# Substitutions in a minibinder against YdaF

The target was the ribosomal N-acetyltransferase YdaF from Mycobacteriales.

Target sequence: MNRPAGPCHHEAMEERTLTDGNIWLSRPRPADIGTIVARCQEPSIGEWVTIPRPYGRTEAESFLTDMVDPGWAGRSPTWAIRPAEHGPVIGMIALGAQDETAAEIGFWLGSDARGKGVMSRAVRLVCDFGFDTAGLGLIRISWRAFVGNYASAAVVRRNGFRYEGTDRLGGLQRGVRRDSWLGARLVSDPPGPASDWPAHTIEDPARSQADIH

Starting minibinder sequence: METLEDLRERFRRIVREYAGDEDRVRRELRRVGDEFAREQSSSSGSTRQYEFFFLFRADDGRWVRLQTYVEVPKR

Computed backbone of the complex, before any changes:
């Protein structure tokens, strides 16, 4: 009968680089701090993603120390998204374990990398790793974003996540509660884009009506 | 005088010490954060919020992504 092992039996997950030949996902390193700071100071990232504000070098160092390092020591990996194997950070993606079989995916992408399919590829790589029995063996990967984050919703919808509802005041940003959209993908879900998302999650109703002309 | 970096290190120690008990971690972070805020100099009556994020494993096996904040008087 196998007994639970102490720390020397590698309960921490082995660091893993993921790639599809077009983008590379690898653990963020101290050398990346300058780029992480620059990206996290972009207004659009601070608006839609829960990161500290103001954001400087101390915040990036704390991200590595308080989130990335313990995440890899457990089962909650964080990857920097890079346009080349040893390239600069253009985004970030992570799985936050909820238990042994479920995790929440979170991500952001620098503004100059958007509109090029980068995040859709990154989400696919991470979900494939997450669901793979040789990876994390997850059964469920969930997603949440503040209401109005149409770009994030489109990425996960394209990756087969199904809409699960609006979590009223379910998100917390800088001490203020905001509504969040919820979604999830199960290991048993069919591949490819999901079609069951409500129209109001696909585009801004006010902008859509204003742009009908 | 205690700085935000000193507070962050205190928070880090609390998370490490009480990680198994999520409710205890949240209570201690709140208590220490409130204490820090009370000891800061008052200014024009406006404040600035600083957020802190930690990841730890509770005794029931759940991973907790904890978000907390502290209001600090502006200088």
């Amino acid at each position: 009968m196998n007994r639970p092992a102490g720390p020397c039996h590698h309960e921490a997950m082995e660091e893993r680089t993921l790639t599809d030949g077009n983008i590379w996902l690898s653990r963020p390193r101290p050398a990346d701090i300058g780029t992480i700071v620059a990206r996290c100071q972009e207004p659009s990232i601070g608006e839609w993603v829960t990161i500290p504000r103001p954001y400087g070098r101390t915040e990036a160092e704390s991200f590595l120390t308080d989130m990335v390092d313990p995440g890899w020591a457990g089962r909650s990996p964080t990857w920097a998204i890079r346009p080349a194997e040893h390239g600069p950070v253009i985004g970030m993606i992570a799985l936050g374990a909820q238990d042994e079989t479920a995790a929440e995916i979170g991500f952001w992408l620098g503004s100059d990398a958007r509109g090029k399919g980068v995040m859709s590829r990154a989400v696919r790589l991470v979900c494939d790793f997450g669901f793979d029995t040789a990876g994390l063996g997850l059964i469920r990967i969930s997603w949440r974003a503040f209401v109005g984050n149409y770009a994030s919703a489109a990425v996960v919808r394209r990756n087969g996540f199904r809409y699960e509802g609006t979590d009223r005041l379910g998100g917390l940003q800088r001490g203020v509660r905001r509504d969040s959209w919820l979604g999830a993908r199960l290991v048993s879900d069919p591949p490819g884009p999901a079609s069951d998302w409500p129209a109001h999650t696909i585009e801004d109703p006010a902008r859509s009506q204003a742009d009908i002309h | 005088m205690e700085t935000l970096e000193d507070l962050r290190e205190r928070f880090r120690r609390i998370v490490r010490e009480y990680a198994g008990d999520e409710d205890r971690v949240r209570r201690e972070l709140r208590r220490v954060g409130d204490e820090f805020a009370r000891e800061q100099s008052s200014s024009s009556g406006s404040t600035r919020q600083y957020e802190f994020f930690f990841l730890f494993r509770a005794d029931d096996g759940r991973w907790v992504r904890l978000q907390t904040y502290v209001e600090v008087p502006k200088r």

All structures and outcomes described here were computed from predictions of the binding interface, and none was measured.

## 1. R12E/F53R

In the starting binder, R12 on helix 1 lay against target T65 and formed a salt bridge with D66, while F53 on strand 1 nestled among target T50, I51, P52 and M67. Substituting both greatly worsened predicted binding.

The variant could not be placed reliably on the target and was dropped. An acid facing D66 and a charge in a largely nonpolar patch were both plausible liabilities, but their effects could not be separated.

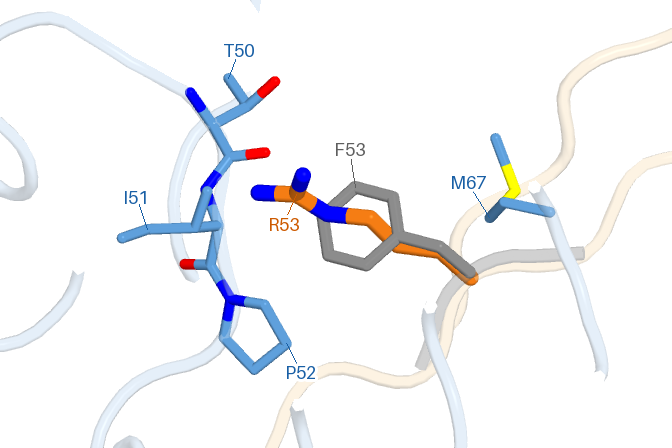
F53R, with the variant laid onto the earlier design's pose, showing the old side chain in gray, the new one in orange and target T50, I51, P52 and M67 in blue. The close-ups each come from a single predicted structure, whose polar contacts are dashed; the text goes by what most predictions agree on, which may be fewer bonds.

## 2. S46R

Binder S46 sat in a loop and made no consistent contact with the target. The prediction marked S46R as a probably neutral change, and the starting design stood.

The arginine found no lasting partner either, so its extra length and charge presumably had little to act on.

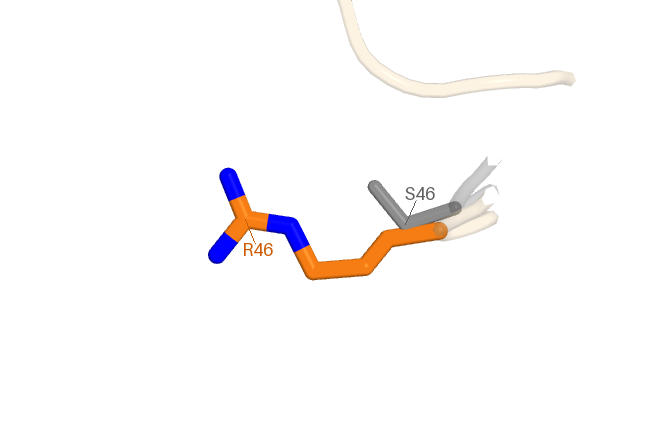
S46R, with no target residue near enough to be drawn.

## 3. R8H/W63L

Binder R8, on helix 1, formed a salt bridge with target E59 and both touched and hydrogen-bonded to S62. Binder W63, on strand 2, rested against target G74 and A97. The model suggested that R8H/W63L left affinity far lower than before.

No dependable binding mode emerged, and the pair was discarded. Histidine, short and mostly uncharged, might fail to reach E59, and leucine offers less surface than an indole ring. Either loss could have been responsible.

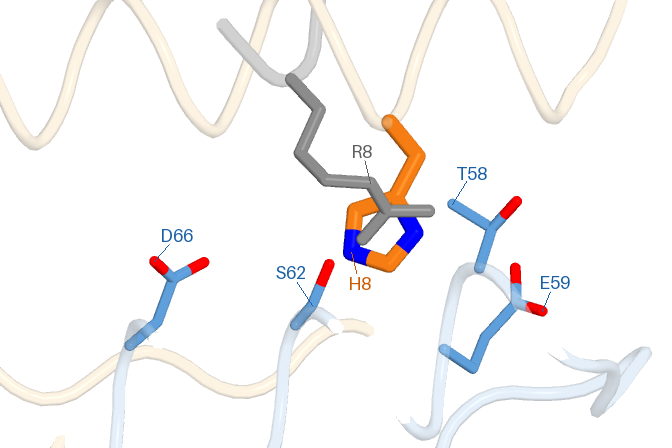
R8H beside target T58, E59, S62 and D66.

## 4. R12Q/Y50N

This variant replaced binder R12, the partner of target T65 and D66, along with binder Y50 on strand 1, which leaned on target P54. Predicted affinity following R12Q/Y50N turned out much lower, so neither substitution was kept.

The complex was too uncertain for new contacts to be read. Glutamine cannot form a salt bridge, and asparagine lacks a ring to set against proline, so the cost may have come from either site or both.

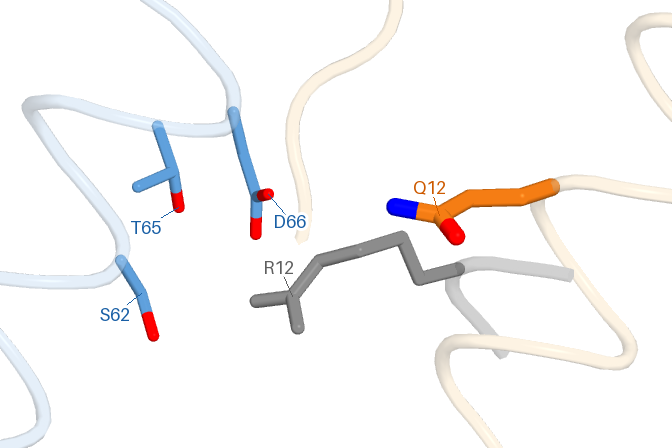
R12Q beside target S62, T65 and D66.

## 5. E5A/F54R

Binder E5 on helix 1 touched target T58, and binder F54 on strand 1 lay against target D66. Under E5A/F54R, computed affinity went down sharply, and the starting design remained the best design so far.

Arginine next to an aspartate might look attractive, yet the variant had no well-defined position on the target. Lost packing at either site could have mattered, but there were no trustworthy contacts to settle it.

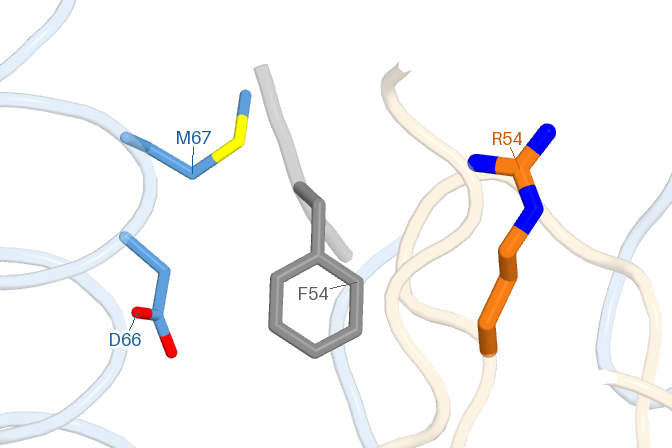
F54R, with the variant laid onto the earlier design's pose, near target D66 and M67.

## 6. E51Y

Binder E51, on strand 1, packed against target R174 and hydrogen-bonded to its backbone. The E51Y variant was predicted to bind less strongly than the best design so far and was set aside.

The tyrosine only grazed target P52 and R174, and the hydrogen bond was gone. As a lone substitution, this tied the loss to position 51. The bulky ring probably fitted against this target loop less well than a flexible, negatively charged glutamate.

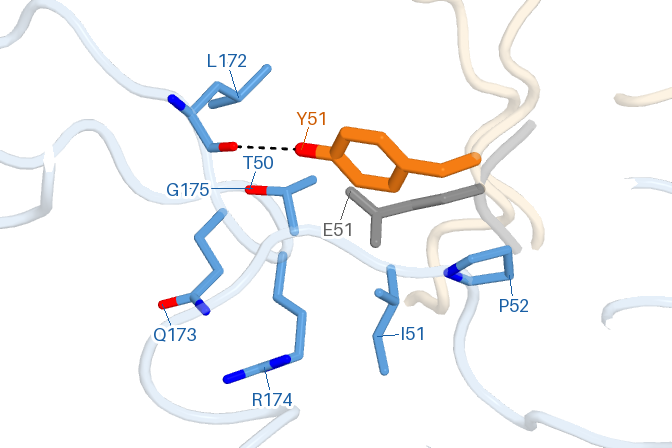
E51Y among target T50, I51, P52 and L172 to G175.

## 7. R8S/E51Y

Here E51Y, at the binder's contact with target R174, was combined with replacement of binder R8, which had engaged target E59 and S62. Together, R8S/E51Y severely worsened modelled binding, and the pair was not retained.

The binder no longer docked convincingly. Since E51Y alone had done less damage, R8S probably added to the loss, as would be expected if a short, neutral serine could not replace the salt bridge to E59.

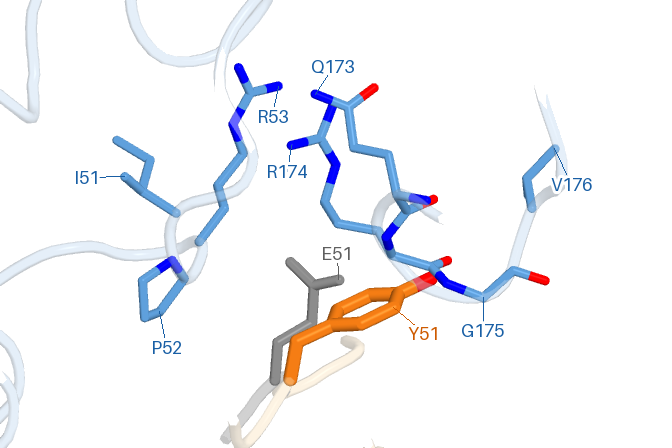
E51Y, with the variant laid onto the earlier design's pose, near target I51 to R53 and Q173 to V176.

## 8. E51R

This substitution reversed the charge of binder E51, the residue holding the backbone of target R174. The variant came out as probably a much worse binder, leaving the starting design in place.

The prediction gave no reliable arrangement of the two proteins. Repulsion from target R174, and perhaps nearby R53, would explain why arginine fared so badly where neutral tyrosine had caused a more moderate loss.

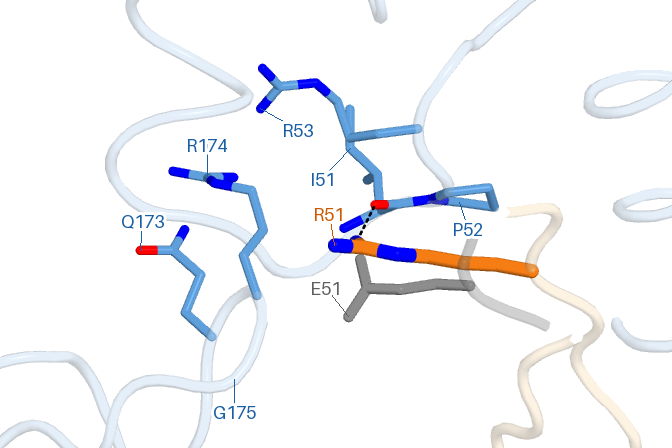
E51R among target I51 to R53 and Q173 to G175.

## 9. G45S

Binder G45 was a loop residue without a persistent target contact. The model suggested that G45S left affinity about where it was, and the substitution was not taken forward.

Serine likewise formed no stable contact. The loop apparently did not depend on glycine's unusual backbone freedom at this position.

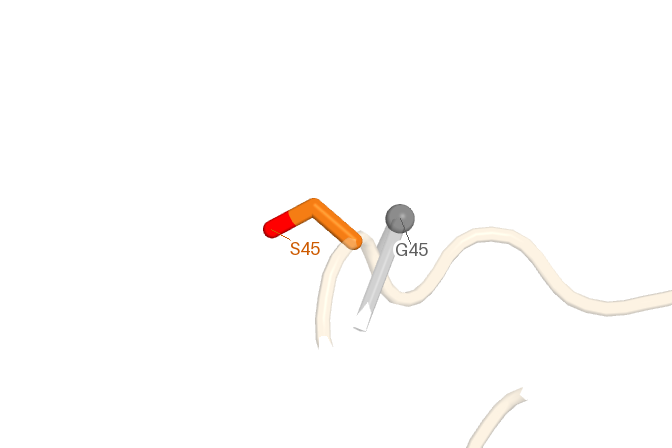
G45S, with no target residue close enough to be shown.

## 10. R48E

Binder R48, on strand 1, had no regular partner on the target. Predicted affinity following R48E turned out higher, and this variant became the best design so far.

E48 made no steady contact of its own, but its binder neighbour Q49 gained a hydrogen bond to the backbone of target G175. The benefit therefore seemed indirect. The charge reversal may have settled this end of the strand, or eased longer-range repulsion from target R174.

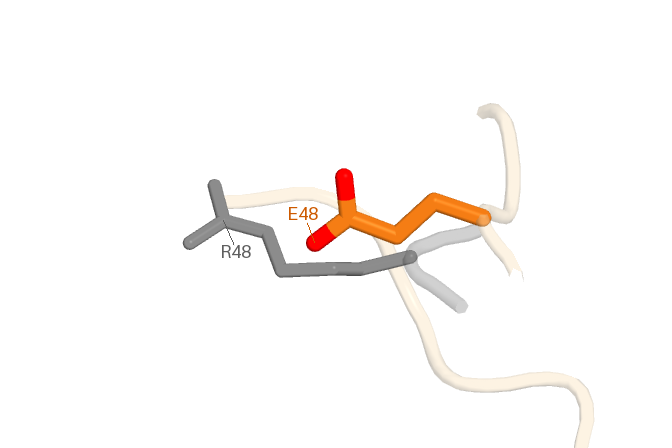
R48E, with no target residue within drawing range.

## 11. S46R/Q49P

On the R48E background, binder S46 still lacked a target partner, while Q49 on strand 1 touched target R174 and hydrogen-bonded to the G175 backbone. Under S46R/Q49P, predicted affinity went up greatly, and both substitutions joined R48E in the best design so far.

P49 stayed against R174 but gave up the hydrogen bond, R46 remained unengaged, and binder Y69 gained packing against target L172. Because S46R alone had been neutral, Q49P was the likelier cause, although that earlier test lacked R48E. Proline restricts the backbone and may have held the strand in a shape suited to the target loop.

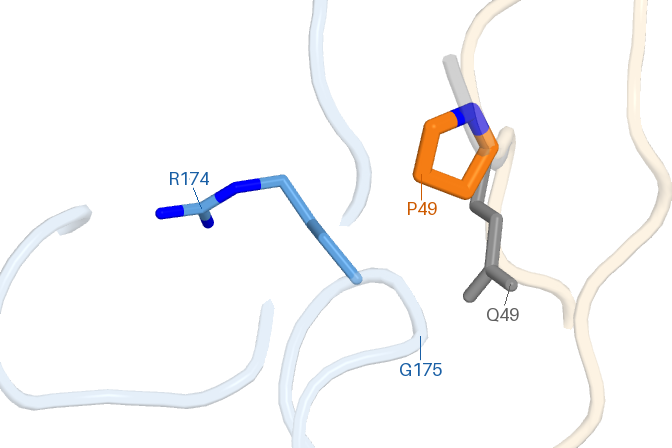
Q49P beside target R174 and G175.

## 12. E51Y/Q67E

Binder E51 now contacted target Q173 and R174, retaining its hydrogen bond to the R174 backbone. Binder Q67, on strand 2, lay against target L172 and hydrogen-bonded to its backbone. The E51Y/Q67E variant was predicted to bind less strongly than the best design so far and was dropped.

This time Y51 kept the hydrogen bond and packed against target T50 and R174, but E67 merely brushed T50 and L172. Binder Y69 lost its packing with target L172 and G175, as did binder R12 with D66. The interface seemed to have loosened beyond the substituted sites. Since E51Y had already been unfavorable alone, the share due to Q67E was unclear.

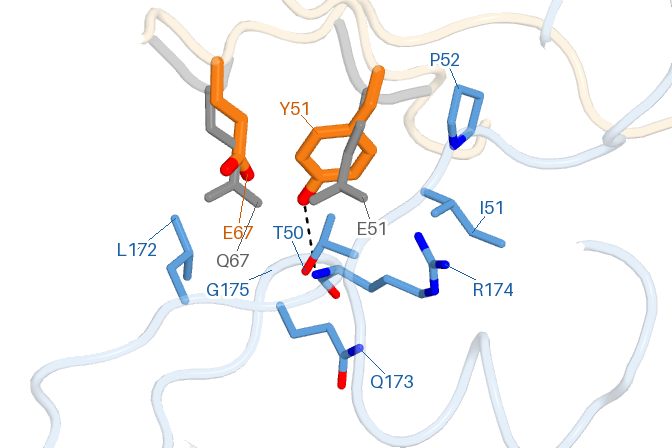
E51Y/Q67E among target T50 to P52 and L172 to G175.

## 13. R57Q

Binder R57, on strand 1, hydrogen-bonded to target H10 and formed a salt bridge with E100. R57Q tended to leave predicted binding alone and was not adopted.

Glutamine kept neither interaction. They presumably contributed little overall, as often happens when polar groups can be satisfied nearly as well by water.

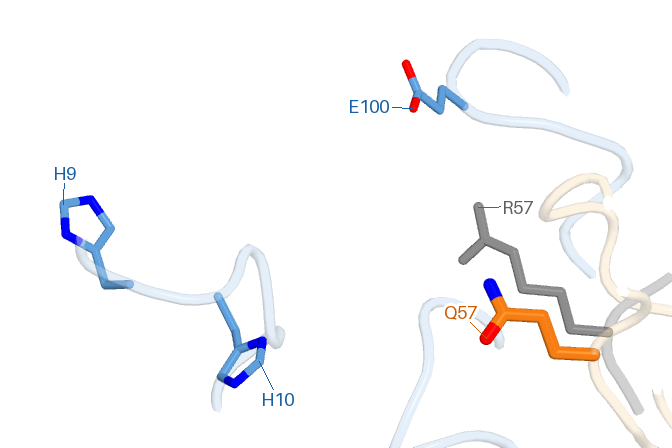
R57Q near target H9, H10 and E100.

## 14. F54R/Y69Q

Two binder aromatics were replaced: F54, which rested on target D66, and Y69 on strand 2, which covered target L172 and G175. The prediction marked F54R/Y69Q as probably a far worse binder, and it was discarded.

R54 stayed against D66 and added a salt bridge, while Q69 touched L172 and hydrogen-bonded to the G175 backbone. However, packing was lost between binder R12 and target D66, and between binder Q67 and target L172. The new polar bonds apparently did not compensate. Both variants containing F54R had fared badly, but neither isolated it.

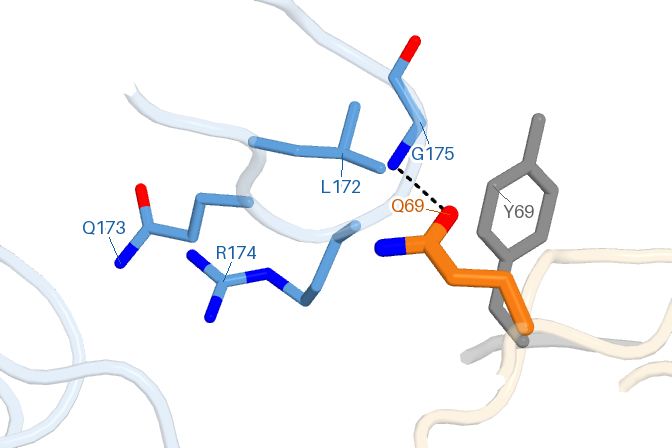
Y69Q beside target L172, Q173, R174 and G175.

## 15. R57Q/R65K

Binder R57, the partner of target H10 and E100, was replaced together with binder R65 on strand 2, which formed a salt bridge with target E104. The model suggested that R57Q/R65K left affinity roughly unchanged, and the best design so far stood.

Q57 now lay against target H10 and K65 against target M67, with both salt bridges gone. Either those bridges were worth little or the new packing offset their loss.

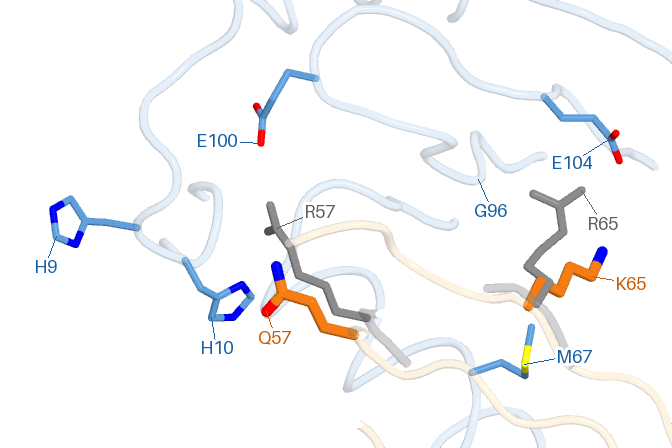
R57Q/R65K with target H9, H10, M67, G96, E100 and E104.

## What the predictions favor for YdaF

The best design overall carried S46R/R48E/Q49P. It was predicted to bind far better than the starting design, with a confidently modelled interface.

Final sequence: METLEDLRERFRRIVREYAGDEDRVRRELRRVGDEFAREQSSSSGRTEPYEFFFLFRADDGRWVRLQTYVEVPKR

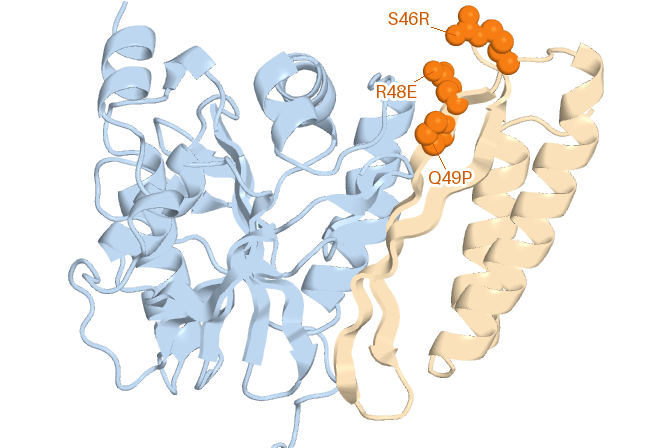
The whole final complex, with the target in pale blue, the binder in pale orange and the side chains that differ from the start as orange spheres.

Binder strand 1 carried much of the modelled interface. F53 sat among target T50, I51, P52 and M67, Y50 met P52 and E59, and F54 touched D66. Binder L55 formed a backbone-to-backbone hydrogen bond with target D66 and packed against M67 and P70. From helix 1, R8 held target S62 and R12 paired with D66. From strand 2, W63 engaged target G74, A97 and Q98, while Q67 and Y69 met L172.

The predictions most clearly favor glutamate at binder positions 51 and 48, and probably proline at 49, on the stretch that meets target R174. They also support keeping arginine at 8 and 12, aromatics at 50, 53, 54, 63 and 69, and glutamine at 67, although these positions were only changed in pairs. Binder positions 45, 46, 57 and 65 tolerated the substitutions tried. The predictions argue against tyrosine and especially arginine at 51, and against trading aromatic packing for polar side chains, even when new salt bridges or hydrogen bonds appear.